A nanobody against a response regulator from Mailhella, worked through round by round

The target is a response regulator from the bacterium Mailhella, possibly one domain of the full protein. The binder is a nanobody, a single antibody domain that makes contact mainly through three loops, CDR1, CDR2 and CDR3. Every structure and outcome below is computed; nothing has been measured in the laboratory. Residues are numbered sequentially along each chain.

Target sequence: MEALVITPRPDFWDALRPAFAAHEASLRCVPTLEEGYALLRTSRFDLALLDLDVDTDALRKAAIGVLSINAMVNMASVCGMGEEKFHSAMEGLGLIMDLPRTPDEADIGRLLEALRVIMG

Starting binder sequence: QVQLVESGGGLVQPGGSLRLSCAASGFTFNILFMAWFRQAPGKEREGVSWLFLVIGIETYVDSVKDRFTISRHNANNTVYLQMNMLKPEDTAIYYCAADERTYSGGVLRRRLYWGQGTQVTVSS

Computed backbone of the complex, before any changes:
């Protein structure tokens, strides 16, 4: 299982590599949405993590951009939204969940377990 | 319980056109997308085109962009794939699919429904 992480804070995600590995997953970080899109066009990922420091409208547009390149890639956000705001703002995009802004190992585990159920 | 029935396949010459239809019945709420997939002999099933129902966007794999158009008719619960400028490499069984996503008891559940498939053969 391989995750693409679009993030301005790659050192934060590098520290979480052991949590991903514990669930038989690897990650590749890129610093910008444009670089993320370029990788999505040329490589296969099971998950795109949108760790973008942007408002919900911009996040929604970024997710639509991902789907426009690969409609089958699964997505999650990293904004720490409440359940009501997450479902309202990201309706119709099929995001698995929204993670806290500083996710820990338990948060990663919940995400990757959910991803495995979705992938079957 | 969603049921999907494809039609419109057949034999066509290169450069020709076909229109596939997918009639859906037993439609439930929370369908993320309806889509067309295809499987050529000896190959894995691959996605061709997706229609995201809530956000209203259509997406396509690069090999069919500008030749294929996905659309729907809400009154008949029917999704179409208009295929123009057909090539021998488009030969495959084409499947309609629907991706249902629901929250039940705090757990996200996904179910992917498939039609029986319709054969498209592009040959001179």
């Amino acid at each position: 299982m391989e995750a693409l992480v679009i993030t301005p804070r790659p050192d934060f995600w590098d520290a979480l590599r052991p949590a991903f590995a514990a669930h038989e997953a690897s990650l590749r970080c890129v610093p910008t949405l444009e670089e993320g899109y370029a990788l999505l066009r040329t490589s296969r990922f099971d998950l795109a993590l949108l760790d973008l420091d942007v408002d919900t409208d911009a996040l929604r547009k970024a997710a639509i951009g991902v789907l426009s390149i690969n409609a089958m890639v699964n997505m999650a956000s990293v904004c720490g939204m409440g359940e009501e705001k997450f479902h309202s703002a990201m309706e119709g995009l099929g995001l698995i969940m929204d993670l806290p802004r500083t996710p820990d190992e338990a948060d990663i585990g919940r995400l990757l377990e959910a991803l495995r159920v979705i992938m079957g | 319980q969603v049921q999907l029935v494809e039609s419109g396949g057949g034999l066509v010459q290169p450069g020709g056109s076909l229109r596939l239809s997918c009639a859906a019945s037993g439609f439930t709420f929370n369908i993320l997308f309806m889509a067309w997939f295809r499987q050529a002999p000896g190959k894995e099933r691959e996605g061709v085109s997706w229609l995201f129902l809530v956000i209203g966007i259509e997406t396509y794999v690069d090999s069919v962009k500008d030749r294929f158009t996905i659309s729907r008719h809400n009154a008949n619960n029917t999704v179409y794939l208009q295929m123009n400028m057909l090539k021998p490499e488009d030969t495959a069984i084409y499947y309609c699919a629907a991706d249902e996503r629901t929250y039940s008891g705090g757990v996200l559940r996904r179910r992917l429904y498939w039609g029986q498939g319709t054969q498209v053969t592009v040959s001179s």

In its modelled pose, the starting design lays all three loops on the target. In CDR1, Leu32 packs against the target's Leu93 and Gly94, and Phe33 against its Met72, which framework residue Phe37 also touches. In CDR2, Trp50 covers the target's Ala71 and Met72, Phe52 sits on Leu67 and Ala71, Val54 and Ile55 line the stretch from Glu91 to Leu93, and Thr59 rests on Ser68. In CDR3, Arg101 hydrogen-bonds to the backbone of the target's Gly94, Tyr103 packs on His87, and Leu108 and Arg110 lie against Ile118. This design is the first running best.

Q: Following leucine 32 to serine, isoleucine 55 to valine and arginine 101 to leucine, how does the binder compare with the running best in its predicted binding?
A: It is predicted to bind far worse, so the starting design stays. Leu32 had packed on the target's Leu93 and Gly94; Ser32 only grazes Gly92. Val55 makes looser contact than Ile55, and Leu101 loses the hydrogen bond to Gly94. Less greasy surface and one lost polar contact may both matter, but the three mutations cannot be separated.

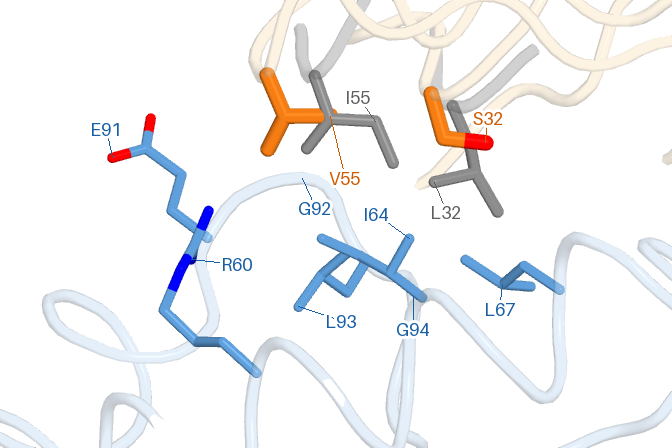
Leucine 32 to serine and isoleucine 55 to valine near the target's Arg60, Ile64, Leu67, Glu91, Gly92, Leu93 and Gly94, with old side chains gray, new ones orange and target residues blue. Here and below, any dashes link polar atoms that lie close in one sampled model; only those that persist from model to model count as bonds in the text.

Q: Which direction does predicted binding move with leucine 32 to serine, isoleucine 55 to valine and glutamate 58 to threonine?
A: Sharply downward, and the starting design remains the running best. Ser32 again loses the packing on the target's Leu93 and Gly94, while Val55 still packs on Leu93. Position 58, in CDR2, has no steady target contact before or after. The weak contact at 32 is a plausible cause, since serine is small and polar, though no mutation is tested alone.

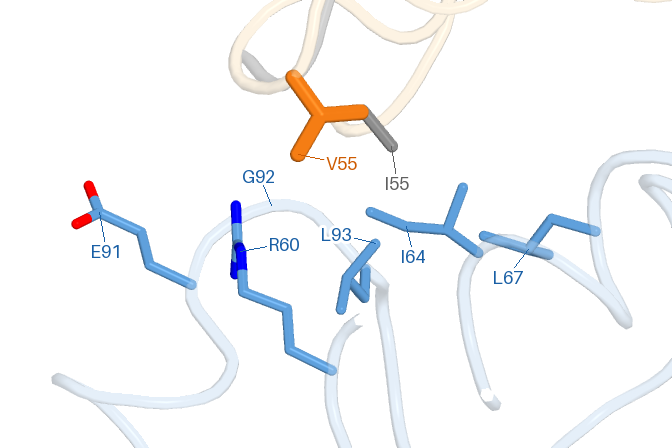
Isoleucine 55 to valine, with the target's Arg60, Ile64, Leu67, Glu91, Gly92 and Leu93.

Q: Does glycine 106 to asparagine improve the predicted complementarity at the interface with the target?
A: No, predicted binding is about the same, and the starting design is kept. Gly106, in CDR3, has no side chain to offer and no steady contact; Asn106 only just reaches the target's Glu83. A contact that light may simply be too little to register.

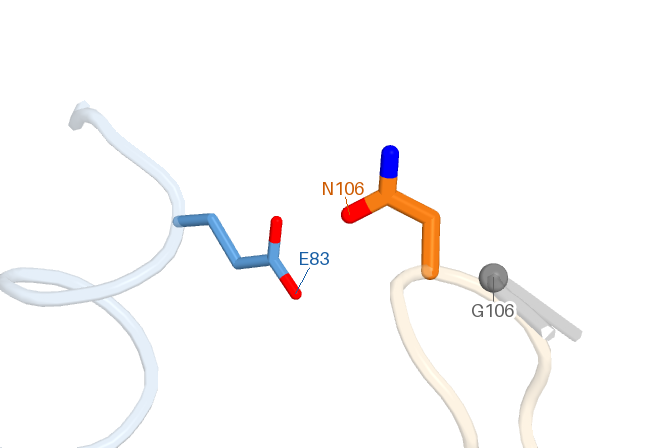
Glycine 106 to asparagine beside the target's Glu83, with the old binder laid onto the new pose.

Q: Would it be possible to say how predicted binding shifts, if at all, with phenylalanine 33 to methionine, tryptophan 50 to glutamate and phenylalanine 52 to glutamine?
A: It shifts far downward, and the running best is unchanged. The three aromatic residues had covered the target's Leu67, Ala71 and Met72. With them replaced, the model no longer settles on a reliable placement, so the new contacts can't be read. Putting a charge and a polar group against a greasy patch is a likely part of the trouble, but the mutations came together.

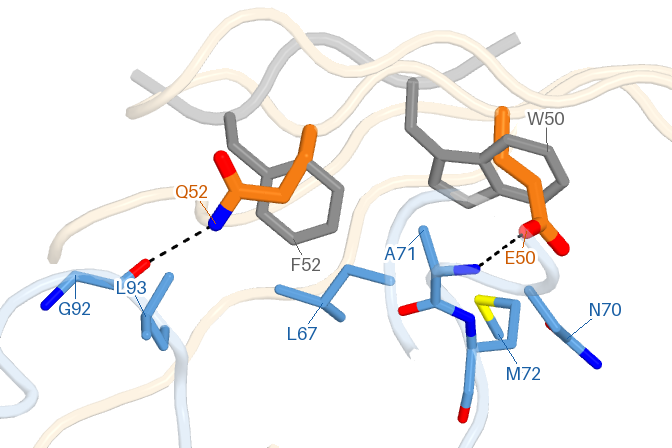
Tryptophan 50 to glutamate and phenylalanine 52 to glutamine, with the target's Leu67, Asn70, Ala71, Met72, Gly92 and Leu93.

Q: How would isoleucine 55 to valine, serine 104 to proline and glycine 106 to asparagine change the binder's predicted engagement with the target?
A: They strengthen it, and this triple mutant becomes the running best. Val55 keeps the packing on the target's Gly92 and Leu93. Pro104, in CDR3, makes no steady contact, as Ser104 made none. Asn106 now packs on Glu83 and hydrogen-bonds to His87, a polar match that may help. Asparagine 106 was flat on its own, so the credit belongs to the set.

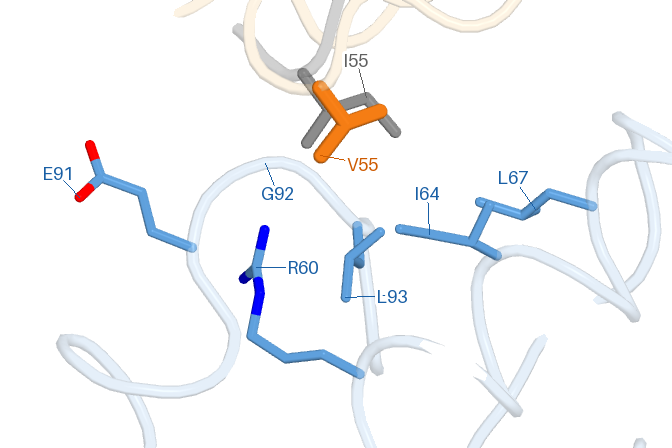
Isoleucine 55 to valine, with the target's Arg60, Ile64, Leu67, Glu91, Gly92 and Leu93.

Q: Compare the variant with threonine 59 to serine, asparagine 106 to serine and arginine 109 to lysine with the running best: which is predicted to bind more tightly?
A: The running best does, and it stays. Ser59 trades packing on the target's Ser68 for a hydrogen bond to that residue's backbone. Ser106 loses both Glu83 and His87, perhaps because it is shorter than asparagine. Lys109 moves from the edge of Val117 to Gly120. The whole pose shifts, so no single mutation can be blamed.

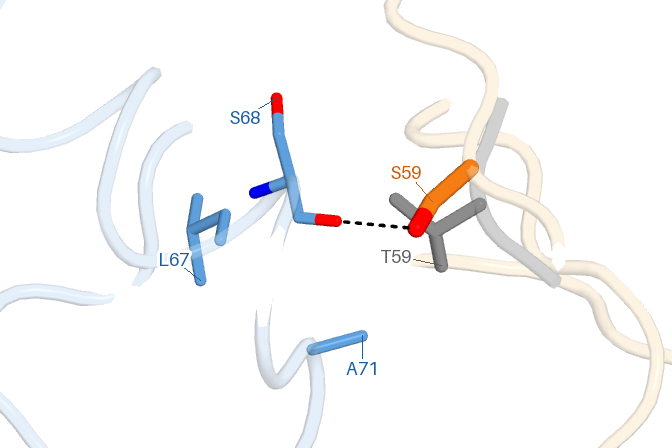
Threonine 59 to serine, with the target's Leu67, Ser68 and Ala71.

Q: Following arginine 109 to asparagine, how does the binder compare with the running best in its predicted binding?
A: It is predicted to bind worse, so the mutation is dropped. Either residue, in CDR3, only brushes the target's Val117. The visible losses are next door: Tyr103 gives up its hydrogen bond to the backbone of Leu95, and Asn106 lets go of Glu83 and His87. Asparagine is shorter and uncharged, which may unsettle the loop.

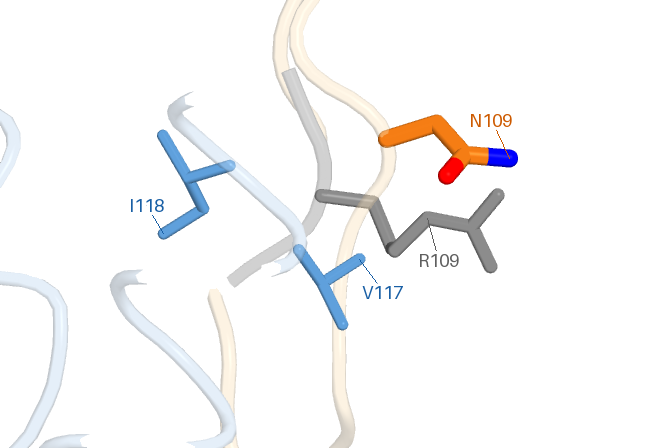
Arginine 109 to asparagine, with the target's Val117 and Ile118.

Q: Which direction does predicted binding move with threonine 59 to serine alone?
A: Downward, and Thr59 is retained. Ser59 gains a hydrogen bond to the backbone of the target's Ser68 but no longer packs on it. Contacts by Phe37, Ile57 and Tyr103 also go. Serine lacks threonine's methyl group, and that small greasy surface may be worth more here than the new hydrogen bond.

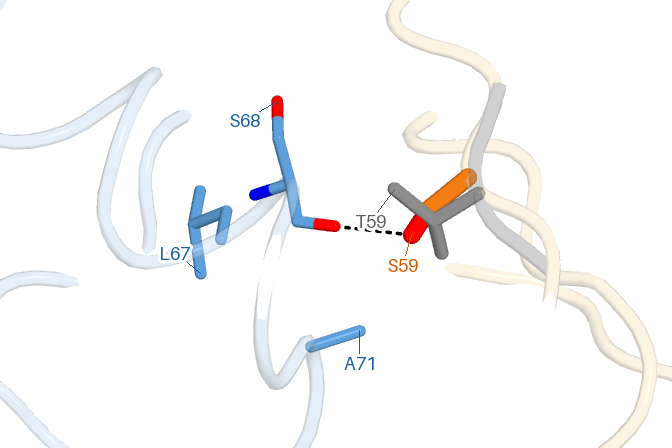
Threonine 59 to serine, seen with the target's Leu67, Ser68 and Ala71.

Q: Does tyrosine 103 to proline improve the predicted complementarity with the target?
A: No, predicted binding worsens, and Tyr103 stays. This CDR3 tyrosine packs on the target's His87 and hydrogen-bonds to the backbone of Leu95. Pro103 scarcely meets His87, and Asn106 loses its contacts too. Proline has neither an aromatic ring nor a hydroxyl, which probably accounts for the direct losses.

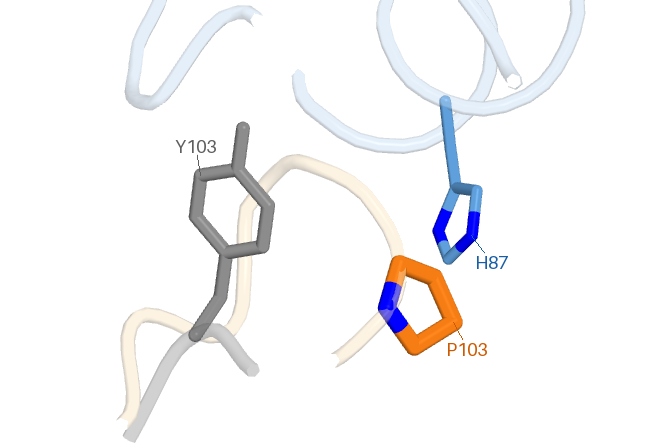
Tyrosine 103 to proline beside the target's His87, with the old binder laid onto the new pose.

Q: Would it be possible to say how predicted binding shifts, if at all, with asparagine 106 to lysine?
A: It shifts downward, and the running best holds. Lys106 has no steady contact, so the packing on the target's Glu83 and the hydrogen bond to His87 both disappear. Arg110 gains a hydrogen bond to the backbone of Met72, apparently without making up the difference. A charge opposite to that of Glu83 is evidently not enough if the side chain doesn't settle there.

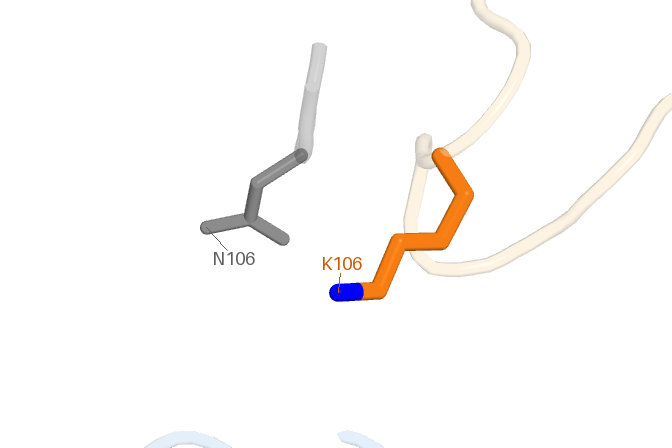
Asparagine 106 to lysine, with the old binder laid onto the new pose and no target residue close enough to be drawn.

Q: How would phenylalanine 33 to tryptophan, asparagine 106 to tyrosine and leucine 108 to isoleucine change the predicted engagement with the target?
A: They weaken it, so none is carried forward. Trp33 still packs on the target's Met72. Tyr106 loses Glu83 and His87, and Ile108 merely skims Val117 and Ile118 where Leu108 had packed on Ile96 and Ile118. The poorer CDR3 contacts fit the result, but the round cannot say which mutation costs most.

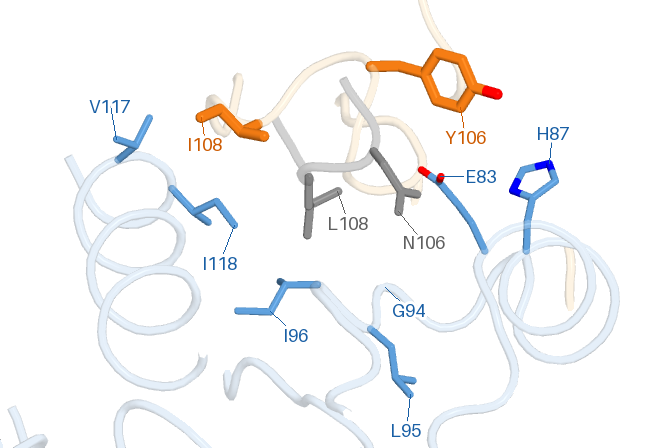
Asparagine 106 to tyrosine and leucine 108 to isoleucine, with the target's Glu83, His87, Gly94, Leu95, Ile96, Val117 and Ile118.

Q: Compare the arginine 110 to tryptophan variant with the running best: which is predicted to bind the target more tightly?
A: The running best, which keeps Arg110. Trp110 actually packs on more of the target, touching Ile96 as well as Ile118. Yet Leu108 loses Ile96, and Asn106 loses Glu83 and His87. The bulky ring may be crowding its CDR3 neighbours.

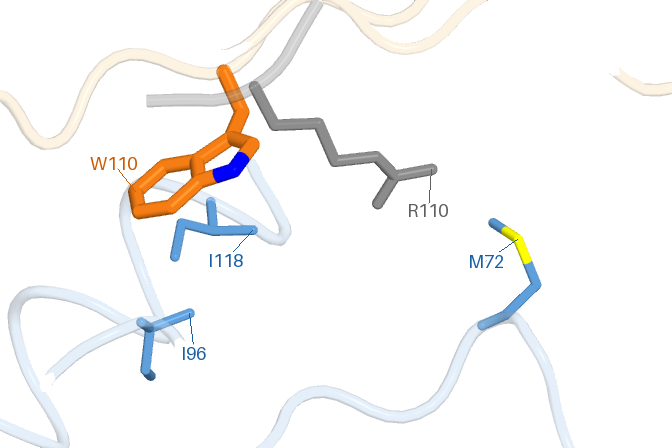
Arginine 110 to tryptophan, with the target's Met72, Ile96 and Ile118.

Q: Following isoleucine 57 to valine, threonine 59 to tyrosine and asparagine 106 to aspartate, how does the binder compare with the running best in its predicted binding?
A: It is predicted to bind far worse, and the running best stands. Val57 keeps its packing on the target's Ile64 and Leu67. Tyr59 leaves Ser68 for Ile69, Asn70 and Ala71. Asp106 keeps the contacts of Asn106 but sets a negative charge beside the negative Glu83, a likely penalty. How the loss divides among the three is unknown.

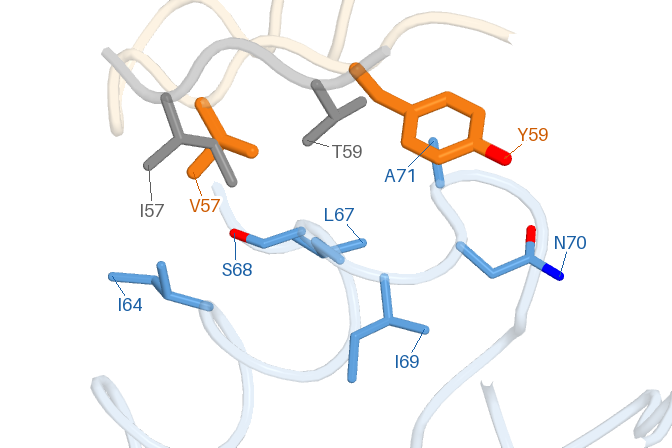
Isoleucine 57 to valine and threonine 59 to tyrosine, with the target's Ile64, Leu67, Ser68, Ile69, Asn70 and Ala71.

Q: Which direction does predicted binding move with tryptophan 50 to isoleucine?
A: Steeply downward, and Trp50 is kept. This CDR2 residue covers the target's Ala71 and Met72. With isoleucine, the model finds no placement it can trust. Isoleucine is greasy too, so the inference is that tryptophan's size and flat aromatic surface matter here, beyond greasiness alone.

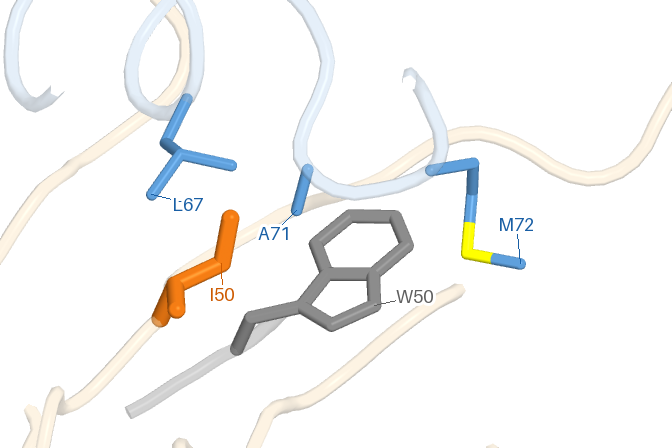
Tryptophan 50 to isoleucine, with the target's Leu67, Ala71 and Met72.

Q: Does arginine 101 to lysine improve the predicted complementarity at the interface?
A: Yes, predicted binding improves, and Lys101 joins the running best. The contacts explain this only partly. Arg101 had hydrogen-bonded to the backbone of the target's Gly94, while Lys101 has no steady contact. Elsewhere in CDR3, Arg110 gains a hydrogen bond to Asn74, which may offset the loss.

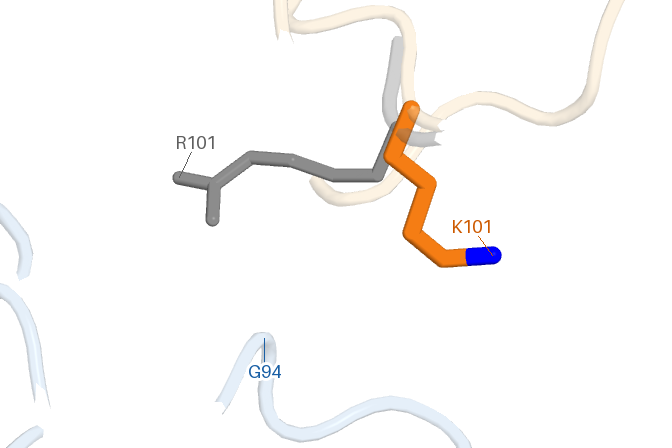
Arginine 101 to lysine beside the target's Gly94.

Q: Would it be possible to say how predicted binding shifts, if at all, with leucine 32 to histidine, valine 55 to leucine and tyrosine 103 to tryptophan?
A: It shifts far downward, and the running best is unchanged. His32 still packs on the target's Leu93 and Gly94 and adds a hydrogen bond to the backbone of Leu93. Leu55 holds the contacts of Val55. Trp103 keeps His87 but loses Leu95, perhaps because it lacks tyrosine's hydroxyl. That seems small for so large a drop, and the mutations aren't separated.

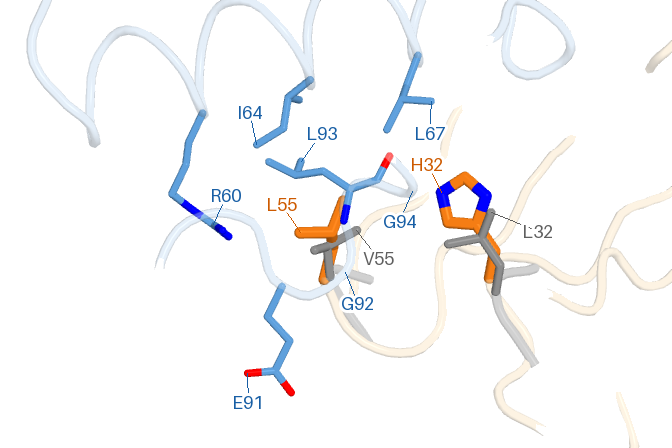
Leucine 32 to histidine and valine 55 to leucine, with the target's Arg60, Ile64, Leu67, Glu91, Gly92, Leu93 and Gly94.

Q: How would isoleucine 57 to leucine change the binder's predicted engagement with the target?
A: It strengthens engagement, and Leu57 is carried forward. Ile57, in CDR2, packs on the target's Ile64; Leu57 packs on both Ile64 and Leu67. The two side chains are equally greasy but differently branched, so the gain may come from a better fit in this greasy spot.

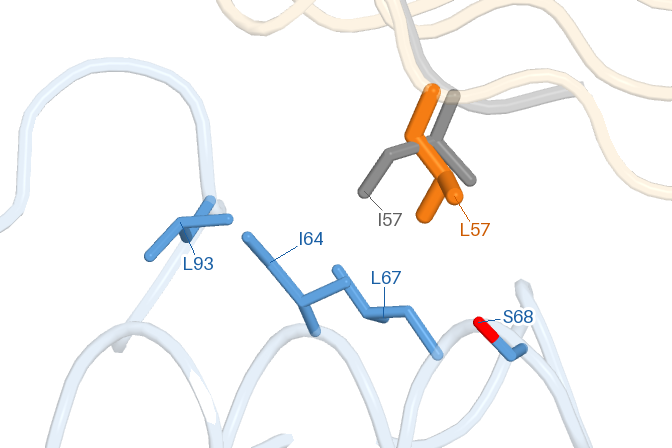
Isoleucine 57 to leucine, with the target's Ile64, Leu67, Ser68 and Leu93.

That last variant is the overall best, predicted to bind far better than the starting design. It carries Val55, Leu57, Pro104, Asn106 and Lys101.

Final binder sequence: QVQLVESGGGLVQPGGSLRLSCAASGFTFNILFMAWFRQAPGKEREGVSWLFLVVGLETYVDSVKDRFTISRHNANNTVYLQMNMLKPEDTAIYYCAADEKTYPGNVLRRRLYWGQGTQVTVSS

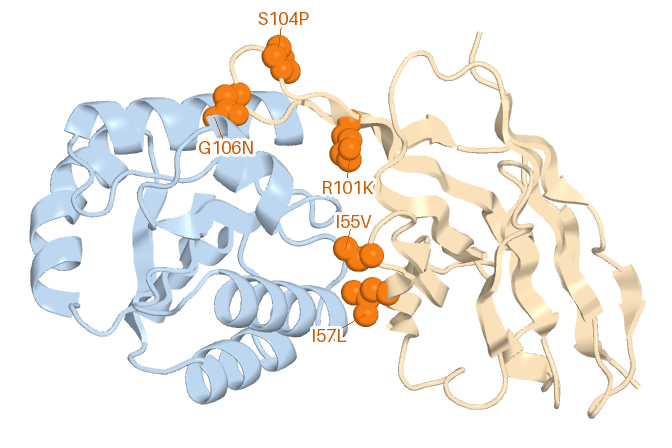
The whole final complex, with the target pale blue, the binder pale orange and the side chains that differ from the start shown as orange spheres.

What does this target want from a binder? The predictions favor a broad greasy face from CDR1 and CDR2. Trp50 is the clearest case: isoleucine alone costs the model its pose. Phe33 and Phe52 complete the aromatic cover over the target's Leu67, Ala71 and Met72, though neither is tested alone. Leucine at 57 is favored for Ile64 and Leu67, and threonine at 59 is favored over serine beside Ser68. Leu32 looks worth keeping against Leu93 and Gly94, but serine and histidine there were tried only in company.

In CDR3, the predictions favor tyrosine at 103, whose ring meets the target's His87 while its side chain hydrogen-bonds to the Leu95 backbone. Asparagine at 106 suits Glu83 and His87 better than lysine does, although its arrival from glycine helped only alongside other mutations. Leu108 packs on a greasy strip including Ile96 and Ile118, and arginine is favored over asparagine at 109 and over tryptophan at 110. Lysine is favored at 101, for reasons the contacts leave partly open.

The things to avoid are polar or charged groups facing the greasy patch, a negative charge next to Glu83, and CDR3 mutations that add one contact while loosening their neighbours. The first two rest on combined mutations, so they are cautions more than rules.